Student: The target is a PIN domain-containing protein from Thermoprotei: MKKISLKIDLGKYMSVKLQLDEAKKLLEEIVKELNIKSKDINESFRILNNFDEFYSYQQKKFKDYLTPDKDVSDMIKGAVVVDNLKLLKEDKKKYVVITFDRRLKEDIIIKSLKLIGYEPVIEGS

The starting nanobody, numbered sequentially like the target, is: QLQLVESGGGLVQAGGSMRLSCAASRNIRDYIVGWHRQAPGKQRELVANIGFWTTDYADSVKGRFTISRDNTKNTVYLQMNSLKVEDTAVYYCAARRPRRGREYWGQGTQVTVSS

Structure prediction before any mutation:
Amino acid sequence: MKKISLKIDLGKYMSVKLQLDEAKKLLEEIVKELNIKSKDINESFRILNNFDEFYSYQQKKFKDYLTPDKDVSDMIKGAVVVDNLKLLKEDKKKYVVITFDRRLKEDIIIKSLKLIGYEPVIEGS
Amino acid sequence: QLQLVESGGGLVQAGGSMRLSCAASRNIRDYIVGWHRQAPGKQRELVANIGFWTTDYADSVKGRFTISRDNTKNTVYLQMNSLKVEDTAVYYCAARRPRRGREYWGQGTQVTVSS
Repeated sequence: MKKISLKIDLGKYMSVKLQLDEAKKLLEEIVKELNIKSKDINESFRILNNFDEFYSYQQKKFKDYLTPDKDVSDMIKGAVVVDNLKLLKEDKKKYVVITFDRRLKEDIIIKSLKLIGYEPVIEGS
Repeated sequence: QLQLVESGGGLVQAGGSMRLSCAASRNIRDYIVGWHRQAPGKQRELVANIGFWTTDYADSVKGRFTISRDNTKNTVYLQMNSLKVEDTAVYYCAARRPRRGREYWGQGTQVTVSS
């Protein structure tokens, strides 16, 4: 099982960097574990499934990250999973930094990372 | 609330090196901190950013400039190597937090590269 850094910032937001296909698998696993539907998830998959177009937009507009649209009702119910996504290209490989909603429980993130083959190591920024 | 103070600018010969510092009045480890520059008669442009996971560089400086931070000193650095006359500008430090709208700016430091 490969180790992966799961970072937590001073605002208690957790984030992880994964290759594009693994980022999709992680989000699929989290959705399965929570058994939820939310707008931020659908928008996150739309971004990831159109990586090159959104990467170009991110770079052209000098965006620090992309914020998937969220439904107010999902925010009230605590059903939001993704706070933001940063798209990266390194050595011809596509990576994604997923920053999770602050209210998403840590144990769900850890369990889902383990289910896709990672042992998370929690690190401060 | 957050104060940024740039230092390290001055006069340097083309081909030389210079390091700029941006000292923050408090902990900035969660901030996205960038160096921007503005040459006379030109629009201000981003030079480099340092964030939680990544660094980014403008194409014009990539390979010559390096952004770094020392969170124990609340300071961000811009190491500038192989300087060119076109690098002459006022350099500004800016910081913002993800998910917050406010951006903080320093007053700038002049870098002049002579041929």

Tutor: All the structures and binding outcomes here are computed predictions, and none is a laboratory measurement.

Student: In the binder's CDR2, T54 rests against target L88. What does T54D do?

Tutor: It is predicted to boost binding and becomes the reference, the design that mutants are built on and compared with. D54 keeps the L88 contact and takes over a salt bridge to target K86 from binder D56. Position 54 may be the better place to meet that lysine.

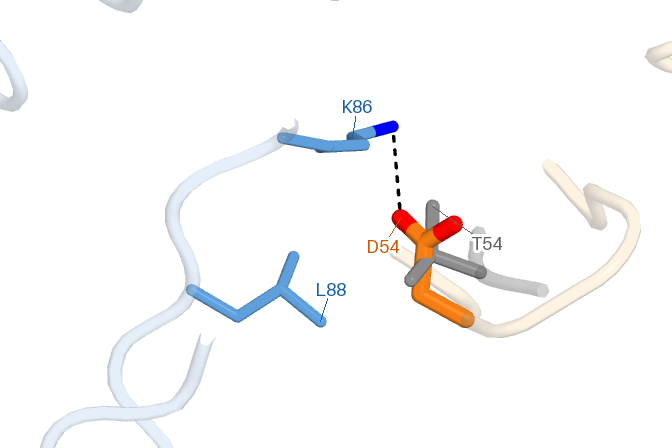
T54D beside K86 and L88, with the old side chain gray, the new one orange and target residues blue. In every panel, a dashed line is a polar contact in that particular model; the text goes by what most predictions agree on, which may be fewer bonds.

Student: Nearby, binder F52 touches target K7 and D9, and its backbone hydrogen-bonds to K7. How does F52E fare?

Tutor: It comes out behind in the prediction. E52 forms a salt bridge with K7 but loses the backbone bond and the D9 contact, while binder W53 loses its hydrogen bond to target S15. The new charge pair apparently cannot repay those losses.

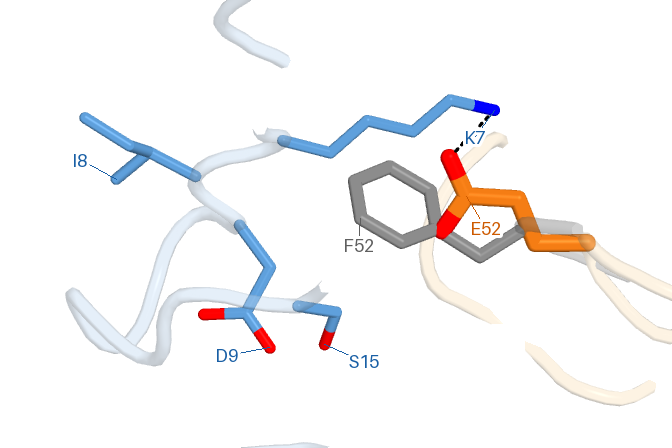
F52E with target K7, I8, D9 and S15.

Student: In CDR1, N27 only grazes target L10. What about N27V?

Tutor: The edit is predicted to be tolerated, with no real change, so the reference stays. Valine also just brushes L10, which suggests that this side chain contributes little.

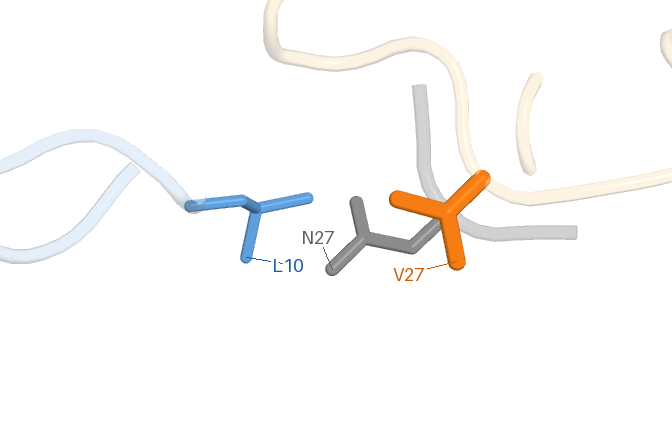
N27V next to target L10.

Student: W53 in CDR2 lies against target S5, K7, S15, V16, K17 and V97, and hydrogen-bonds to S15. What happens with W53N?

Tutor: It is predicted to be severely damaging, and no reliable bound arrangement emerges. Asparagine is probably too small to cover the strand surface beneath the tryptophan.

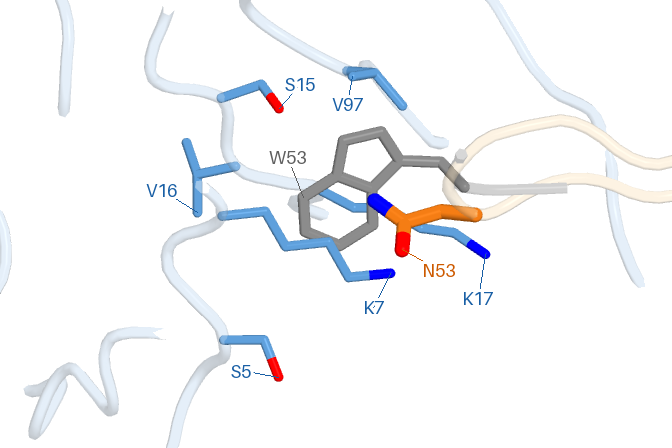
W53N laid onto the reference pose, with target S5, K7, S15, V16, K17 and V97.

Student: In CDR3, R99 forms salt bridges with target D9 and D83 and leans on Y13 and Y65. How does R99F compare?

Tutor: It is predicted to diminish binding. Of those partners, phenylalanine keeps only Y65. A neutral ring cannot pair with aspartates, which likely explains the drop.

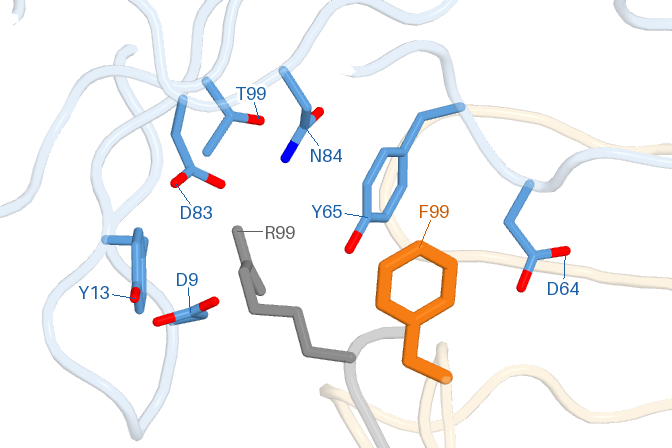
R99F among target D9, Y13, Y65 and D83.

Student: Back at binder W53, spread across the target's strands, what does W53H do?

Tutor: This mutant falls behind the reference in the prediction. Histidine retains the S15 hydrogen bond and most of the packing, and adds a backbone bond to target K17, but no longer reaches S5. Its smaller ring seems only a partial substitute.

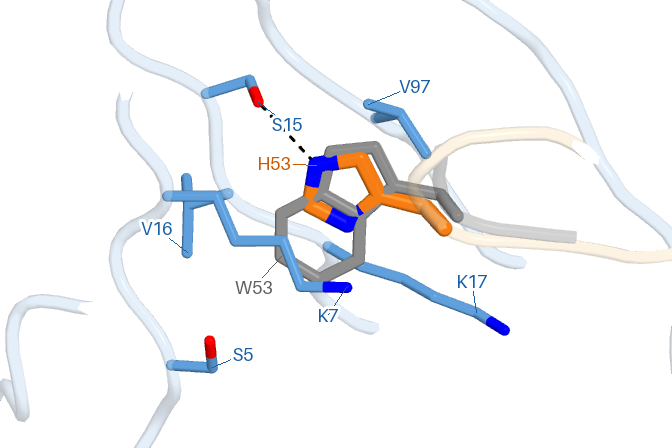
W53H against target S5, K7, S15, V16, K17 and V97.

Student: D30 in CDR1 touches target D9 and L10 and hydrogen-bonds to the L10 backbone, with its negative charge close to that of D9. And D30L?

Tutor: Predicted binding diminishes sharply, and the binder cannot be placed with confidence. Leucine removes the like charge, but its side chain cannot hydrogen-bond, which may matter more.

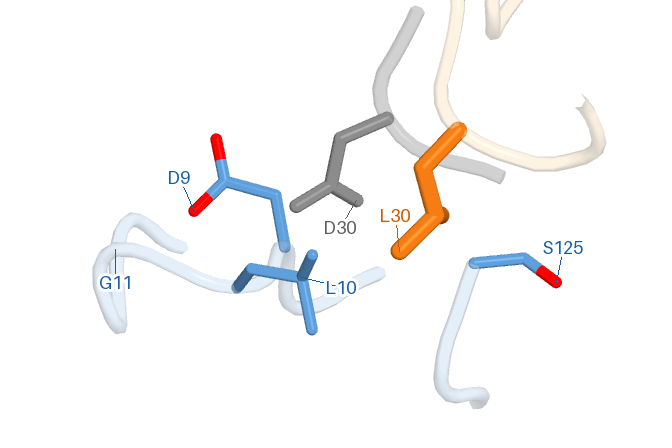
D30L near target D9, L10, G11 and S125.

Student: P98 in CDR3 meets target Y65 through packing and a backbone hydrogen bond. What comes of P98M?

Tutor: It comes out about level in the prediction and is not kept. Methionine only skims target D9, D64 and Y65, so the proline's contacts appear dispensable.

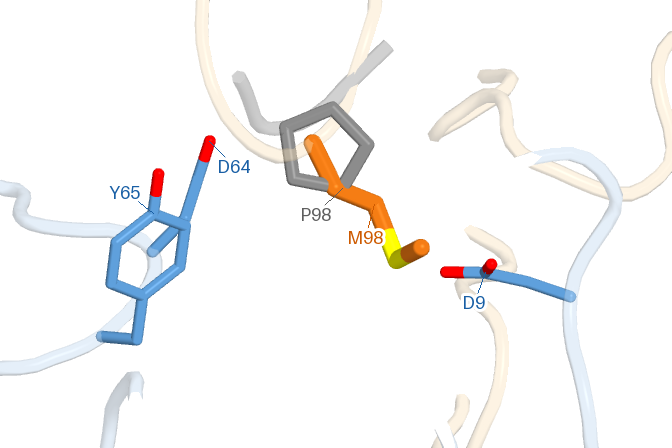
P98M with target D9, D64 and Y65.

Student: What if R99W replaces the binder arginine that sits among the target's two aspartates and two tyrosines?

Tutor: That is predicted to be damaging. Tryptophan touches both Y13 and Y65 and makes a backbone bond to Y65, yet both of the arginine's salt bridges are gone. Aromatic packing does not seem to replace the charge.

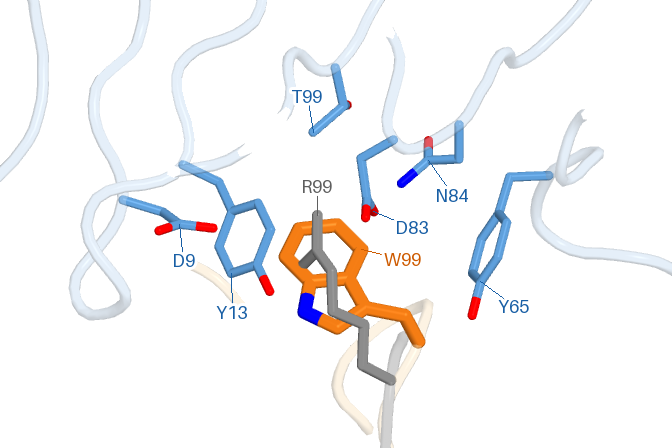
R99W among target D9, Y13, Y65 and D83.

Student: R96, also in CDR3, has a salt bridge to target D64. Where does R96N land?

Tutor: Far behind in the prediction, with no dependable pose to inspect. Asparagine is shorter and neutral, so losing that bridge is the likely cause.

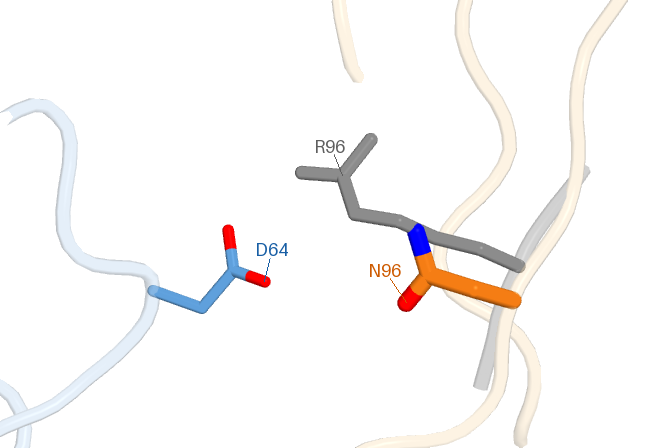
R96N beside target D64.

Student: R100 in the same loop has no steady contact with the target. What does R100D do?

Tutor: It is predicted to be advantageous and becomes the reference. D100 has no steady partner either, and although binder F52 now touches target S125, the contacts do not really explain the gain. Reducing the positive charge of an arginine-rich loop is one possibility.

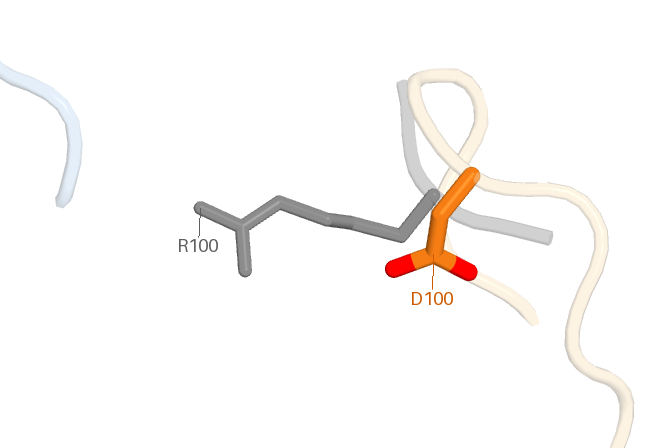
R100D, with no target residue close enough to draw.

Student: In this reference, binder R99 touches target Y13 and pairs with D83. What about R99S?

Tutor: The edit is predicted to diminish binding. Serine keeps Y13 but lacks the salt bridge, and the pose shifts, with binder R29 and D30 no longer resting on target L10. The arginine may help hold the binder in position.

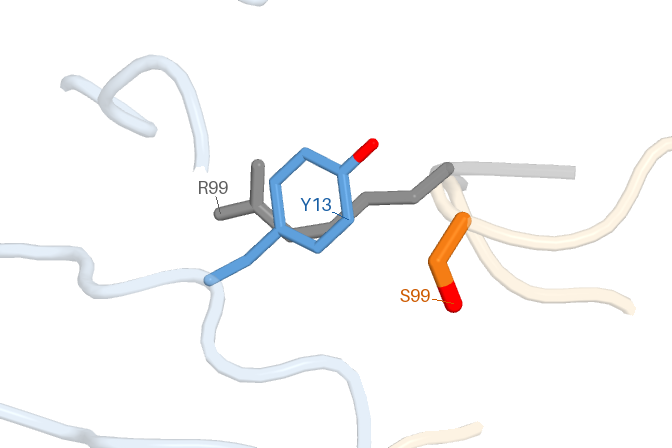
R99S near target Y13, with the old binder laid onto the new pose.

Student: Binder D54 pairs with target K86 and touches L88. How does the reversal, D54T, fare?

Tutor: It comes out behind in the prediction, so aspartate stays. Threonine preserves the L88 contact without the salt bridge, supporting the idea that negative charge helps here.

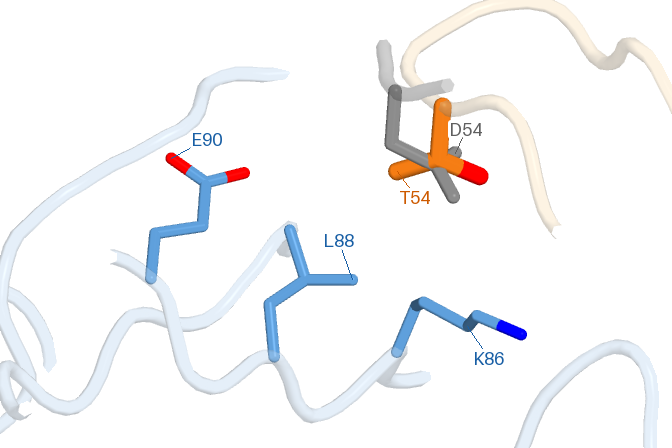
D54T with target K86, L88 and E90.

Student: Binder W53 still covers the strands around target S15 and V97. What is the effect of W53S?

Tutor: It is predicted to diminish binding greatly, leaving no trustworthy pose. Serine and asparagine both cost more than histidine does, which points to a need for a broad, flat ring.

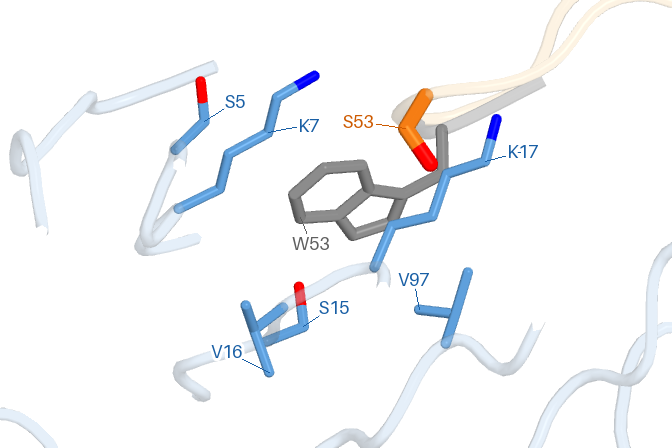
W53S laid onto the reference pose, with target S5, K7, S15, V16, K17 and V97.

Student: And D30S, where the binder's aspartate sits by target D9 and bonds to the L10 backbone?

Tutor: The prediction puts it behind the reference. Serine keeps the hydrogen bond and packing with L10 but loses contact with D9. Retaining that bond may be why it costs less than leucine, and neither edit suggests a benefit from removing the like charge.

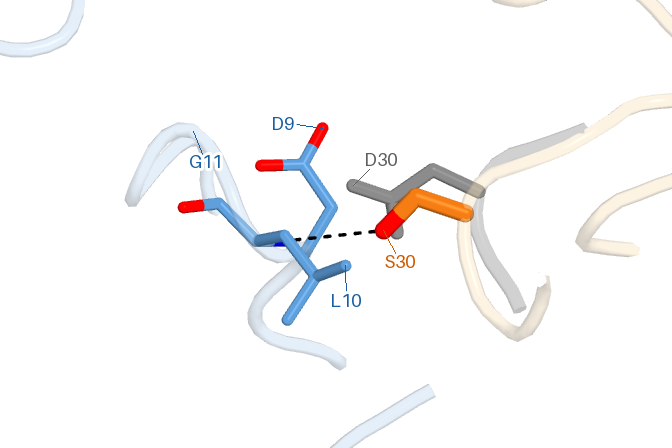
D30S near target D9, L10 and G11.

Student: How about R99L, at the binder position that meets target Y13 and D83?

Tutor: It is predicted to be highly damaging, and the complex is too uncertain to read contacts from. Like the other replacements here, leucine lacks the positive charge, though that alone does not explain why it fares so poorly.

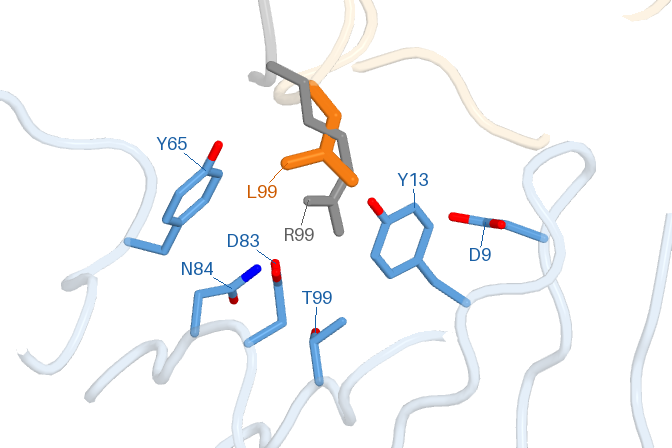
R99L among target D9, Y13, Y65 and D83.

Student: Binder F52 now touches target K7, D9 and S125, with its backbone bond to K7. What does F52M do?

Tutor: It comes out ahead in the prediction and is the new reference. Methionine gives up S125 but keeps the backbone bond and both other contacts, unlike glutamate. A flexible, nonpolar chain may fit more comfortably, although no added contact accounts for the gain.

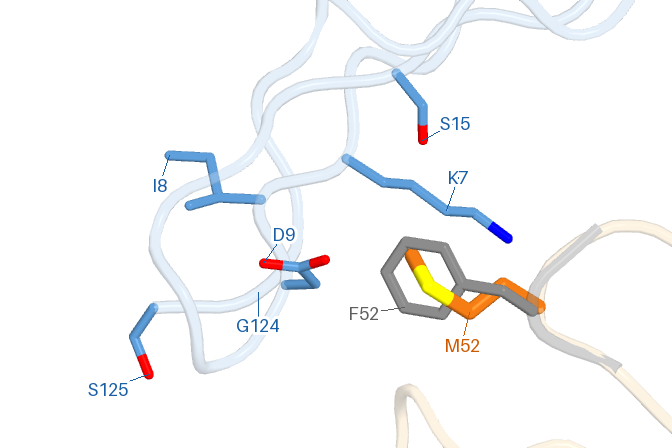
F52M with target K7, D9 and S125.

Student: R97 in CDR3 makes only glancing contact with target L10. What happens with R97P?

Tutor: It is predicted to boost binding and is kept. Proline has no lasting target contact itself, but binder R99 switches its salt bridge from target D83 to D9 and picks up Y65 as binder P98 loses that packing. Binder R29 also gains contact with D9. Proline restricts the backbone, so it may act by shaping the loop.

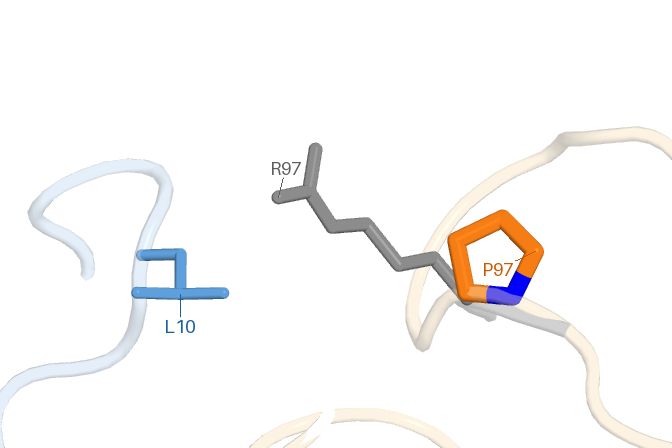
R97P near target L10.

Student: Which design is best overall?

Tutor: The one carrying T54D, R100D, F52M and R97P. It comes out far ahead of the start in the prediction, with a confidently modelled interface: QLQLVESGGGLVQAGGSMRLSCAASRNIRDYIVGWHRQAPGKQRELVANIGMWDTDYADSVKGRFTISRDNTKNTVYLQMNSLKVEDTAVYYCAARPPRDGREYWGQGTQVTVSS

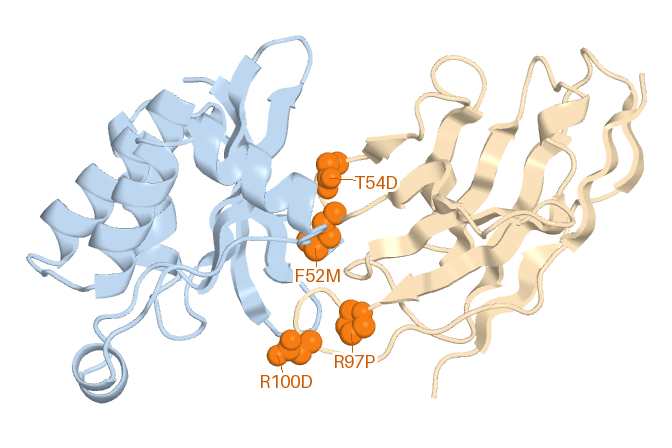
The final complex, with the target pale blue, the binder pale orange and side chains that differ from the start as orange spheres.

Student: So what does this target want from a binder?

Tutor: In CDR2, the predictions favor a large aromatic ring at 53 across the target's strands, an acidic residue at 54 facing target K86, and a nonpolar chain at 52, preferably methionine, beside target K7 and D9. In CDR1, they favor aspartate at 30, bonded to the target's L10 backbone. In CDR3, they favor arginine at 96 for target D64 and at 99 for target D9 or D83, while proline at 97 and aspartate at 100 seem to help indirectly.

They argue against shrinking binder W53, putting glutamate at 52, swapping D30 for leucine or serine, or giving up either salt-bridging arginine, even for an aromatic side chain that reaches the target's tyrosines.